# A nanobody against bacteriophage lambda head decoration protein D

## The starting design and how it sits

We begin with a nanobody that lies against the strands and loops of bacteriophage lambda head decoration protein D, using its framework as well as its CDR loops.

Starting design: QWQLVESGGGLVQAGGSLRLSCTASGFTISNRIVGWYRQTAGNEREWVAFITKSSYPLYADSVKGRFTISRDNAKNTVYLQMNSLKPEDTAVYYCATNKRPGHSEGDVTLYWGQGTPVTVSS

Target: MSKFVETTYTNKKSILKFPDHYVNLTVTVSDAGVTANAEGKKIVPAGTIVGGGFLASESVMAVKKNDAAAEGVLFNDVDVTYGPAPGAAMIHGFVALDKLPEVPTAEAIAALKQITFLK

Computed backbone of the complex, before any changes:
Amino acid sequence: MSKFVETTYTNKKSILKFPDHYVNLTVTVSDAGVTANAEGKKIVPAGTIVGGGFLASESVMAVKKNDAAAEGVLFNDVDVTYGPAPGAAMIHGFVALDKLPEVPTAEAIAALKQITFLK
Amino acid sequence: QWQLVESGGGLVQAGGSLRLSCTASGFTISNRIVGWYRQTAGNEREWVAFITKSSYPLYADSVKGRFTISRDNAKNTVYLQMNSLKPEDTAVYYCATNKRPGHSEGDVTLYWGQGTPVTVSS
């Protein structure tokens, strides 16, 4: 029988414009298409636009979808070095545009009807 | 005081079966994504299976059809039933989940168990 020491993965940045107003959904985040950084880690950064059908089914992993298939905005960095990992996707709230790793496309903004992107 | 404790590992012949358990203390595993990962000697940890919040199973391709993940909320435990074991399944198996405090202030820290070793001899 084994016990495990906690491994903490801390996100240093916040995507929130208004910290008291948001709704997150716990999602499984896919490692598909994620390239390793200089340290050999595969990180999906906070603010990544995600989608792929996870609003309709928990069996669908969240993937990067900066397009009309967008369903949420990844709330914190997720380390997918070892494959898919649990994460949180904001589905409602107010996002600071200057905190995002990519500029949201017009299609993604239109799909994310419950998220307001602010400067 | 959060802990995840894996058990059920051991030695087994190829083609055999083992059931791993992951029991949580200090928090409940209902409504959480809980995962199994494994680490073979000399390699990095790799994902094996998830059980989602509504208890839907997800599997890595290498284990589909052979492994079954399930949850018993009354025992605060997630199981990994491993059938038709192969020598390639030899690894230390870890369970993991993310912490979700009552405020969703985004503590997404992964909690890992210490692991339970599984050896599948040919």

Every structure and binding change here is a model's prediction about the interface, and none is measured. Numbering runs sequentially along each chain, without an antibody scheme.

In the middle, binder residues I33, F50, N98 and L110 gather around target P86. Framework residues Y37, R45, W47 and W112 meet target Y82, while CDR2 hydrogen-bonds to target E58. CDR3 reaches target Y22 and N76, and both ends of the nanobody chain touch the target's N-terminal stretch.

Each design is built from, and compared with, the best so far, which we call the working design.

## The central strands and the CDR3 edge

The first design, I33L/S104D, ranks worse. In CDR1, I33 rests against target T26, V27 and P86, whereas leucine keeps only P86. In CDR3, aspartate loses the backbone hydrogen bond that S104 makes to target Y22. Either loss could be responsible.

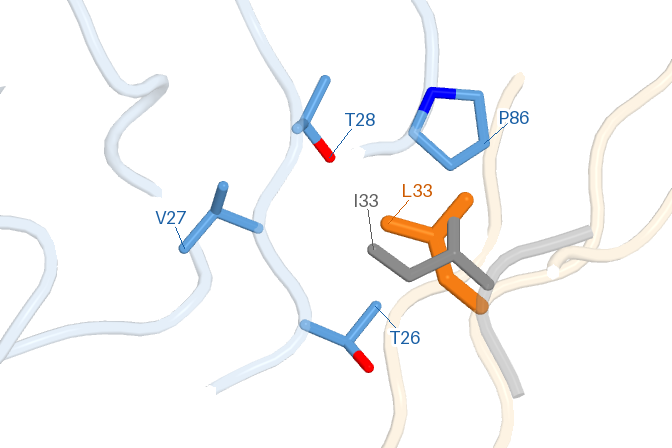
I33L beside target T26, V27, T28 and P86, with the old side chain gray, the new one orange and target residues blue. In every panel, a dashed line is a polar contact in that particular model; the description keeps to bonds found in a majority of the models.

With I33L/F50W, computed binding goes down. F50, in CDR2, normally covers target T28 and P84 through P86, next to I33. This variant cannot be placed reliably on the target, so we have no new contacts to interpret.

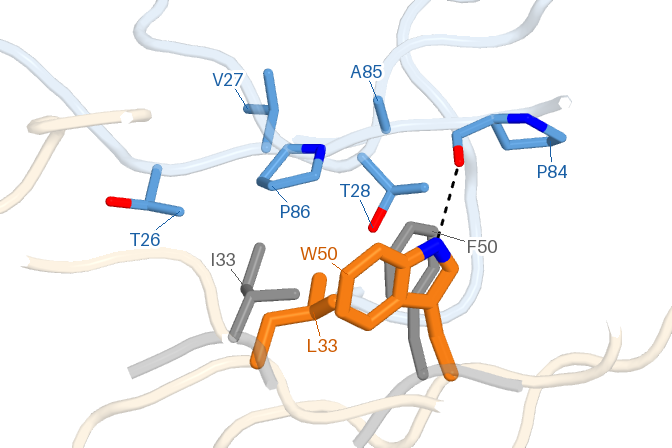
I33L/F50W with target T26 to T28 and P84 to P86.

S104P is predicted to improve binding. The backbone hydrogen bond to target Y22 gives way to a proline ring lying against target Y22 and F75, and the binder's G102 backbone gains a hydrogen bond to target N24. Proline plausibly suits these aromatic neighbours and may also steady the loop. This becomes the working design.

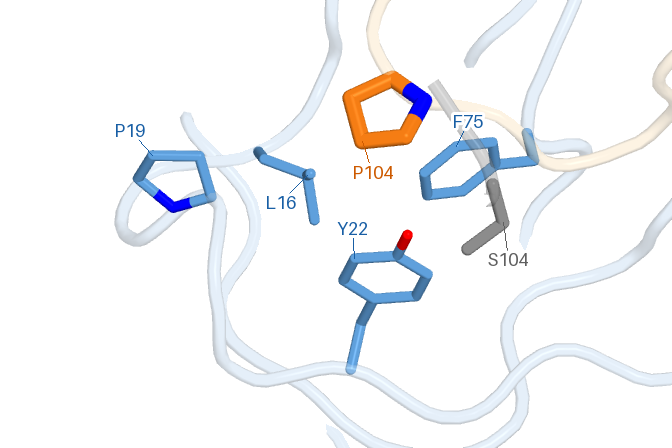
S104P near target L16, Y22 and F75, with the old binder laid onto the new pose.

I33V/G102P ranks lower. Valine, a carbon shorter than isoleucine, keeps target P86 but lets go of T26, V27 and T28. Proline trades the backbone hydrogen bonds to target N24 and N76 for contact with A88, and CDR2 rearranges its contacts. The lost strand coverage is a plausible cost, though it is not isolated.

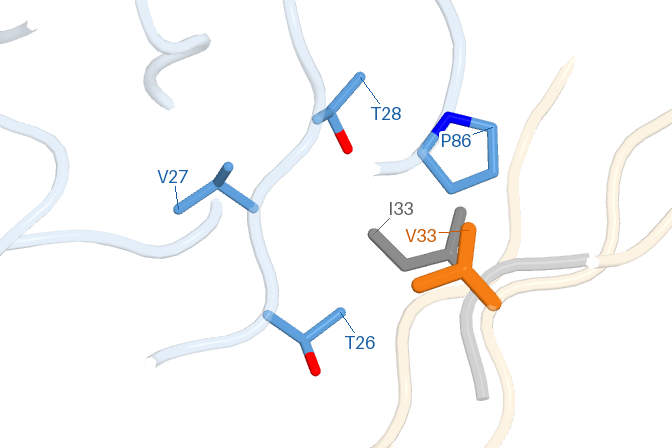
I33V with target T26, V27, T28 and P86.

G102P/V108G ranks higher. P102 again gives up those hydrogen bonds, now settling against target F75 and A88. Glycine replaces valine's contacts with target Y9, N76 and D77 with a backbone-to-backbone hydrogen bond to D77, perhaps because the chain can come closer. The pose shifts, bringing binder F50 onto target M61 and binder Y56 onto target E58. We cannot divide the credit, and both substitutions join S104P in the working design.

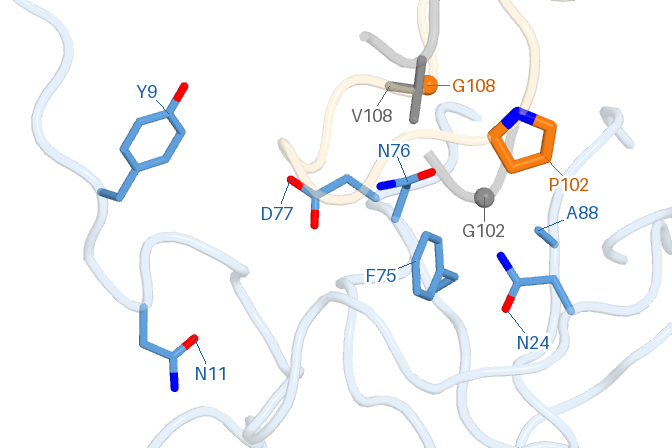
G102P/V108G among target Y9, N24, F75, N76, D77 and A88.

## Around target P86 and E58

L110G ranks far worse. This CDR3 leucine leans on target P86, while glycine makes no lasting contact. The pose shifts, and binder F50 and P102 lose target M61 and A88, respectively. The leucine apparently helps seat the wider interface.

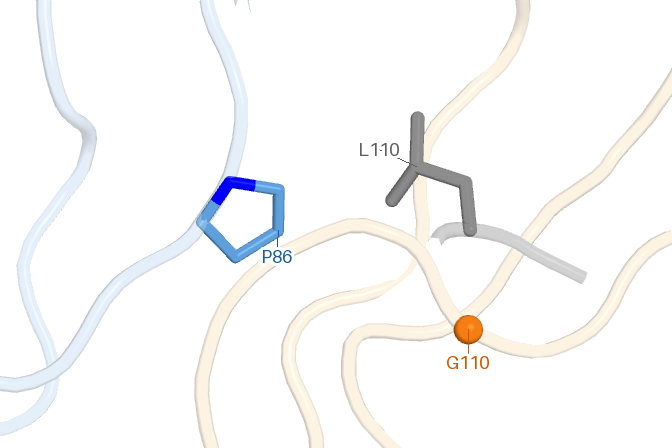
L110G beside target P86.

For Y56S/L58D, computed binding drops sharply. In CDR2, Y56 lies along target E58 and S59, and the binder's L58 meets target T28 and S59. Their smaller, polar replacements only graze the surface. Lost packing is the likely cause, and a new negative charge near target E58 may add to it. Hydrogen bonds gained elsewhere do not compensate.

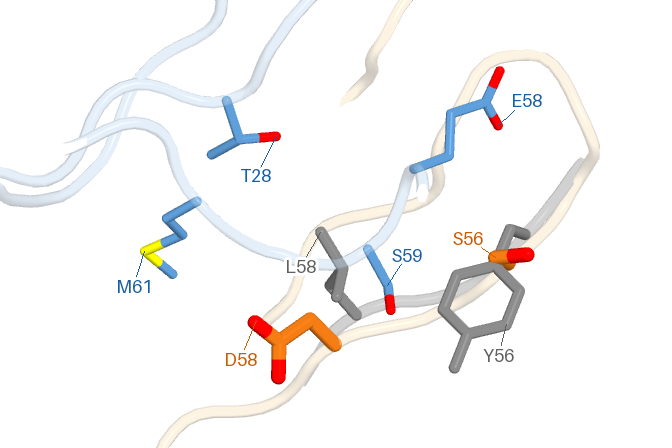
Y56S/L58D with target T28, E58, S59 and M61.

N98L leaves computed binding about unchanged. In the working design this CDR3 asparagine only brushes target P86, whereas leucine sits against P86 and G87. The extra contact brings no evident benefit, so N98 stays.

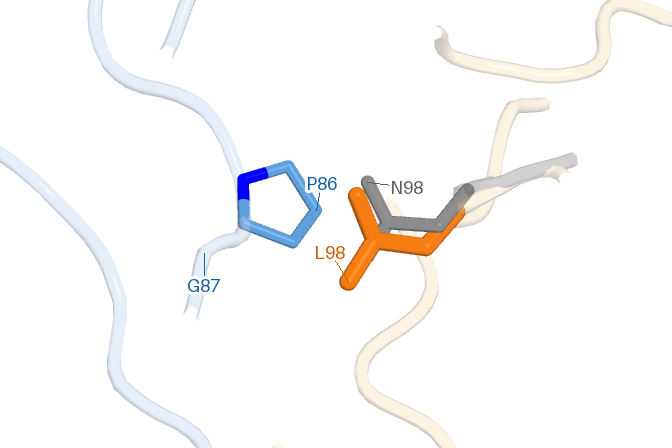
N98L beside target P86 and G87.

N98P is computed to be unfavorable. Proline also makes fuller contact with target P86, but binder I33 loses target V27 and T28. Since leucine is tolerated here, proline's backbone constraint may be what disturbs the neighbouring packing.

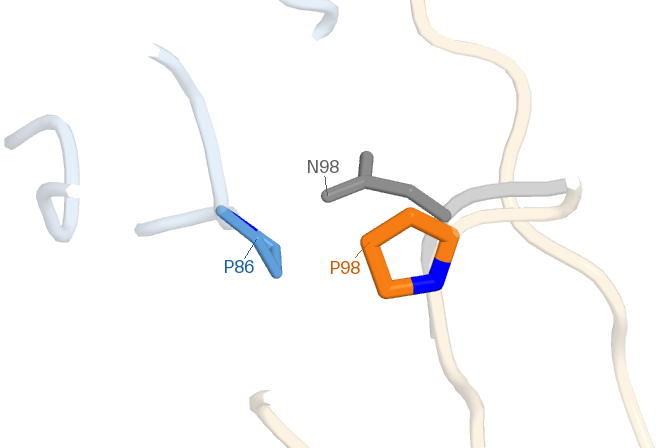
N98P beside target P86.

F50W, on its own, ranks far lower. Phenylalanine spans target T28, M61, P84, A85 and P86. Tryptophan hydrogen-bonds to the P84 backbone but rests against only A85 and P86, while binder I33 and K53 lose contacts along target T26 to T28. The larger ring seems to crowd its neighbours off the strand.

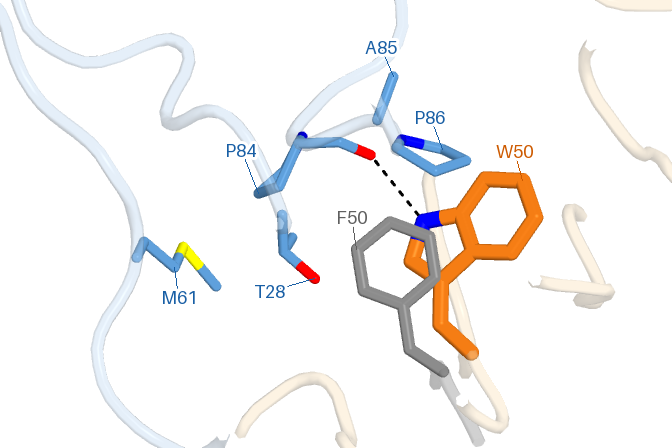
F50W with target T28, M61 and P84 to P86.

## CDR3 along target F75 and N76

H103N/P104A is predicted to impair binding. The backbone hydrogen bond from binder position 103 moves from target N76 to Y22. P104, by now nestled against target L16 and F75, becomes an alanine that scarcely reaches Y22 and F75. That fits a preference for the proline ring, although H103N may contribute.

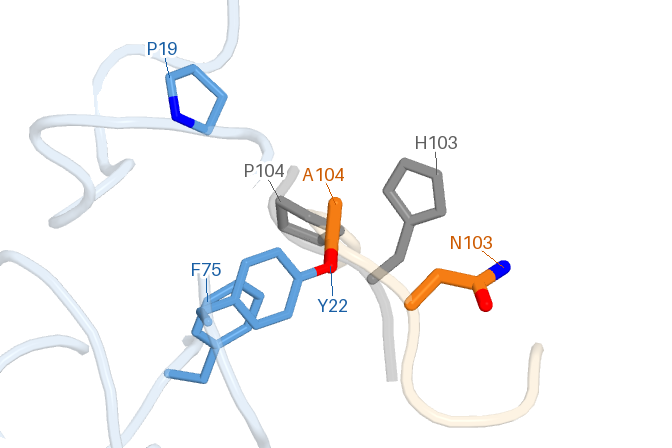
H103N/P104A near target P19, Y22 and F75, with the old binder laid onto the new pose.

I33H/G106R ranks much worse. Histidine keeps target T26 and P86 but loses V27 and T28, and binder F50 slips off target M61. Arginine adds a backbone hydrogen bond to target N76, which glycine hardly touches. A flat, polar ring may be a poor stand-in for isoleucine, but the arginine could also carry a cost.

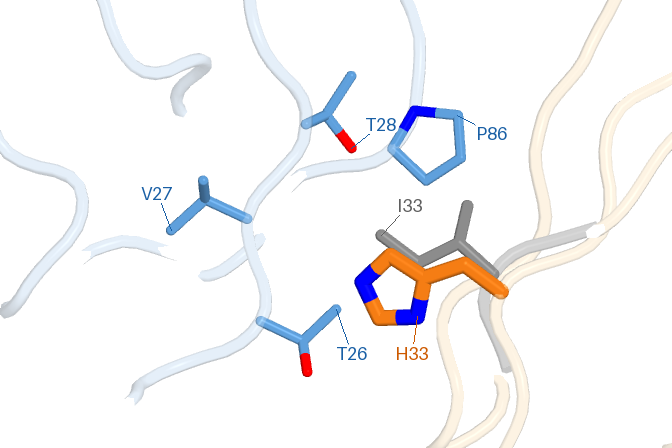
I33H with target T26, V27, T28 and P86.

With S54R/G106L, computed binding falls. Serine's hydrogen bond to target E58 is replaced by packing and a backbone hydrogen bond from arginine, and the L106 backbone bonds to target N76. Meanwhile binder F50, Y56 and P104 lose target M61, E58 and L16, respectively. The added bulk may buy local contacts at the expense of the overall fit.

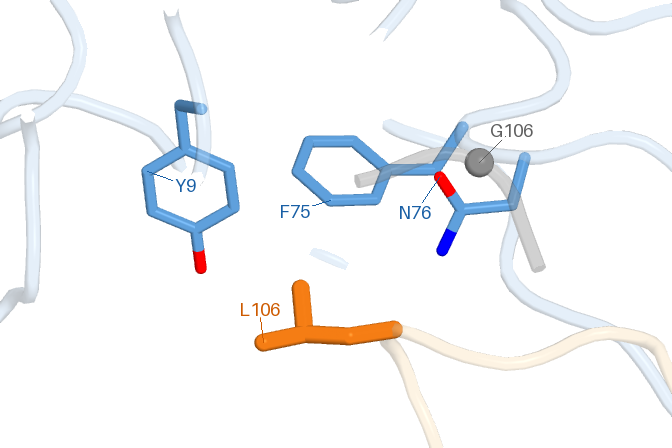
G106L near target Y9, F75 and N76, with the old binder laid onto the new pose.

## CDR2, CDR3 and the strand face

F50W/D107E is computed to be strongly unfavorable. Tryptophan again bonds to the target P84 backbone while losing T28 and M61, and the pose shifts. Binder position 107 stays at the fringe with either acid. Given its behaviour alone, F50W could account for the drop.

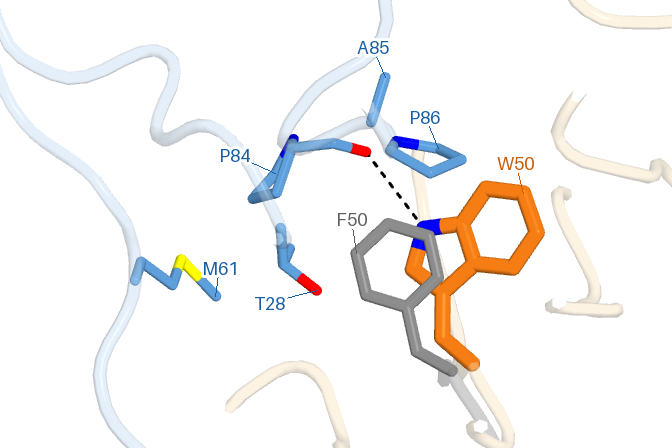
F50W among target T28, M61, P84, A85 and P86.

F50P also ranks far worse. Of the aromatic ring's broad footprint, only a faint touch on target T28 remains. Proline is probably too small to cover this surface, and it may strain the binder's strand.

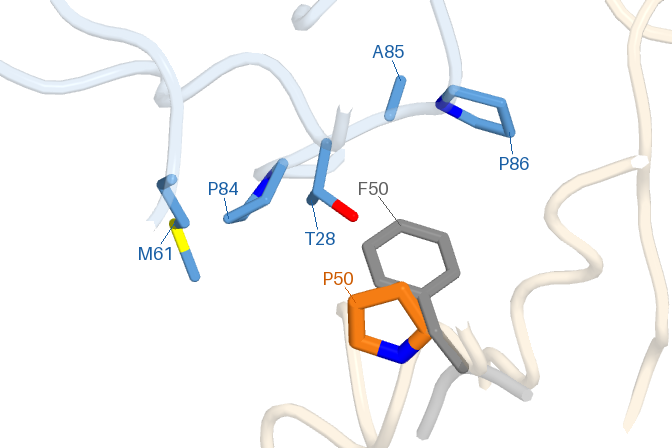
F50P with target T28, M61 and P84 to P86.

F50Y/P102Q sends computed binding steeply down. Tyrosine keeps most of phenylalanine's contacts and bonds to the target P84 backbone, but loses M61. Glutamine exchanges contact with target F75 and A88 for hydrogen bonds to N24 and T26. Polar groups must shed water to enter an interface, and these bonds may not repay that cost. We cannot tell which substitution matters more.

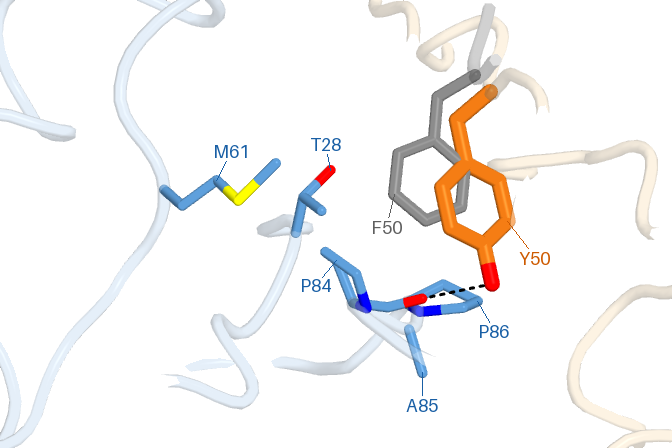
F50Y with target T28, M61 and P84 to P86.

S55G/P102A ranks better and becomes the working design. Binder position 55 has no stable target contact before or after. Alanine sits against target N24, where proline meets F75 and A88, and binder L58 moves from target T28 to M61. Glycine might ease the CDR2 turn and alanine might relax CDR3, but the contacts do not clearly explain the gain.

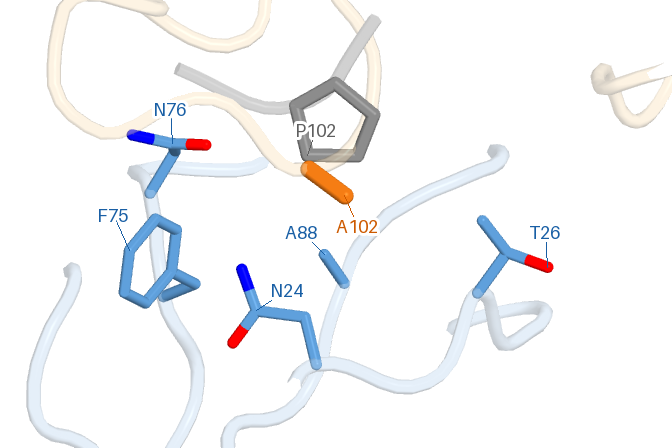
P102A among target N24, T26, F75, N76 and A88.

## The interface as a whole

The best design overall is: QWQLVESGGGLVQAGGSLRLSCTASGFTISNRIVGWYRQTAGNEREWVAFITKSGYPLYADSVKGRFTISRDNAKNTVYLQMNSLKPEDTAVYYCATNKRPAHPEGDGTLYWGQGTPVTVSS

It differs from the start by S55G/G102A/S104P/V108G, ranks far higher, and has a confidently predicted interface. The contacts around target P86, Y82 and E58 persist, while those with the target's N-terminal stretch no longer appear.

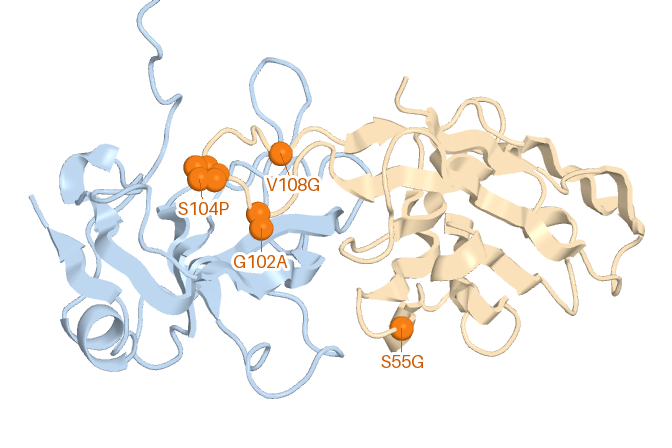
The whole final complex, with the target pale blue, the binder pale orange and side chains that differ from the start as orange spheres.

So what does this target want from a binder? At the centre, the predictions favor closely fitted nonpolar side chains over target T26 to T28 and P84 to P86. The clearest cases are phenylalanine at binder position 50 and leucine at 110. Isoleucine at 33 also looks preferred, though its replacements always come with another substitution.

Around that centre, they favor proline at binder position 104, against target L16, Y22 and F75. Paired substitutions suggest keeping binder Y56 and L58 over the target loop from E58 to M61, with small residues at binder positions 54, 55, 102, 106 and 108. The framework contacts around target Y82 remain in the best design, but are never varied.

The predictions argue against enlarging or removing the aromatic ring at binder position 50, stripping the side chain from 110, or putting proline at 98. Above all, they favor keeping the central packing intact over trading it for a new hydrogen bond.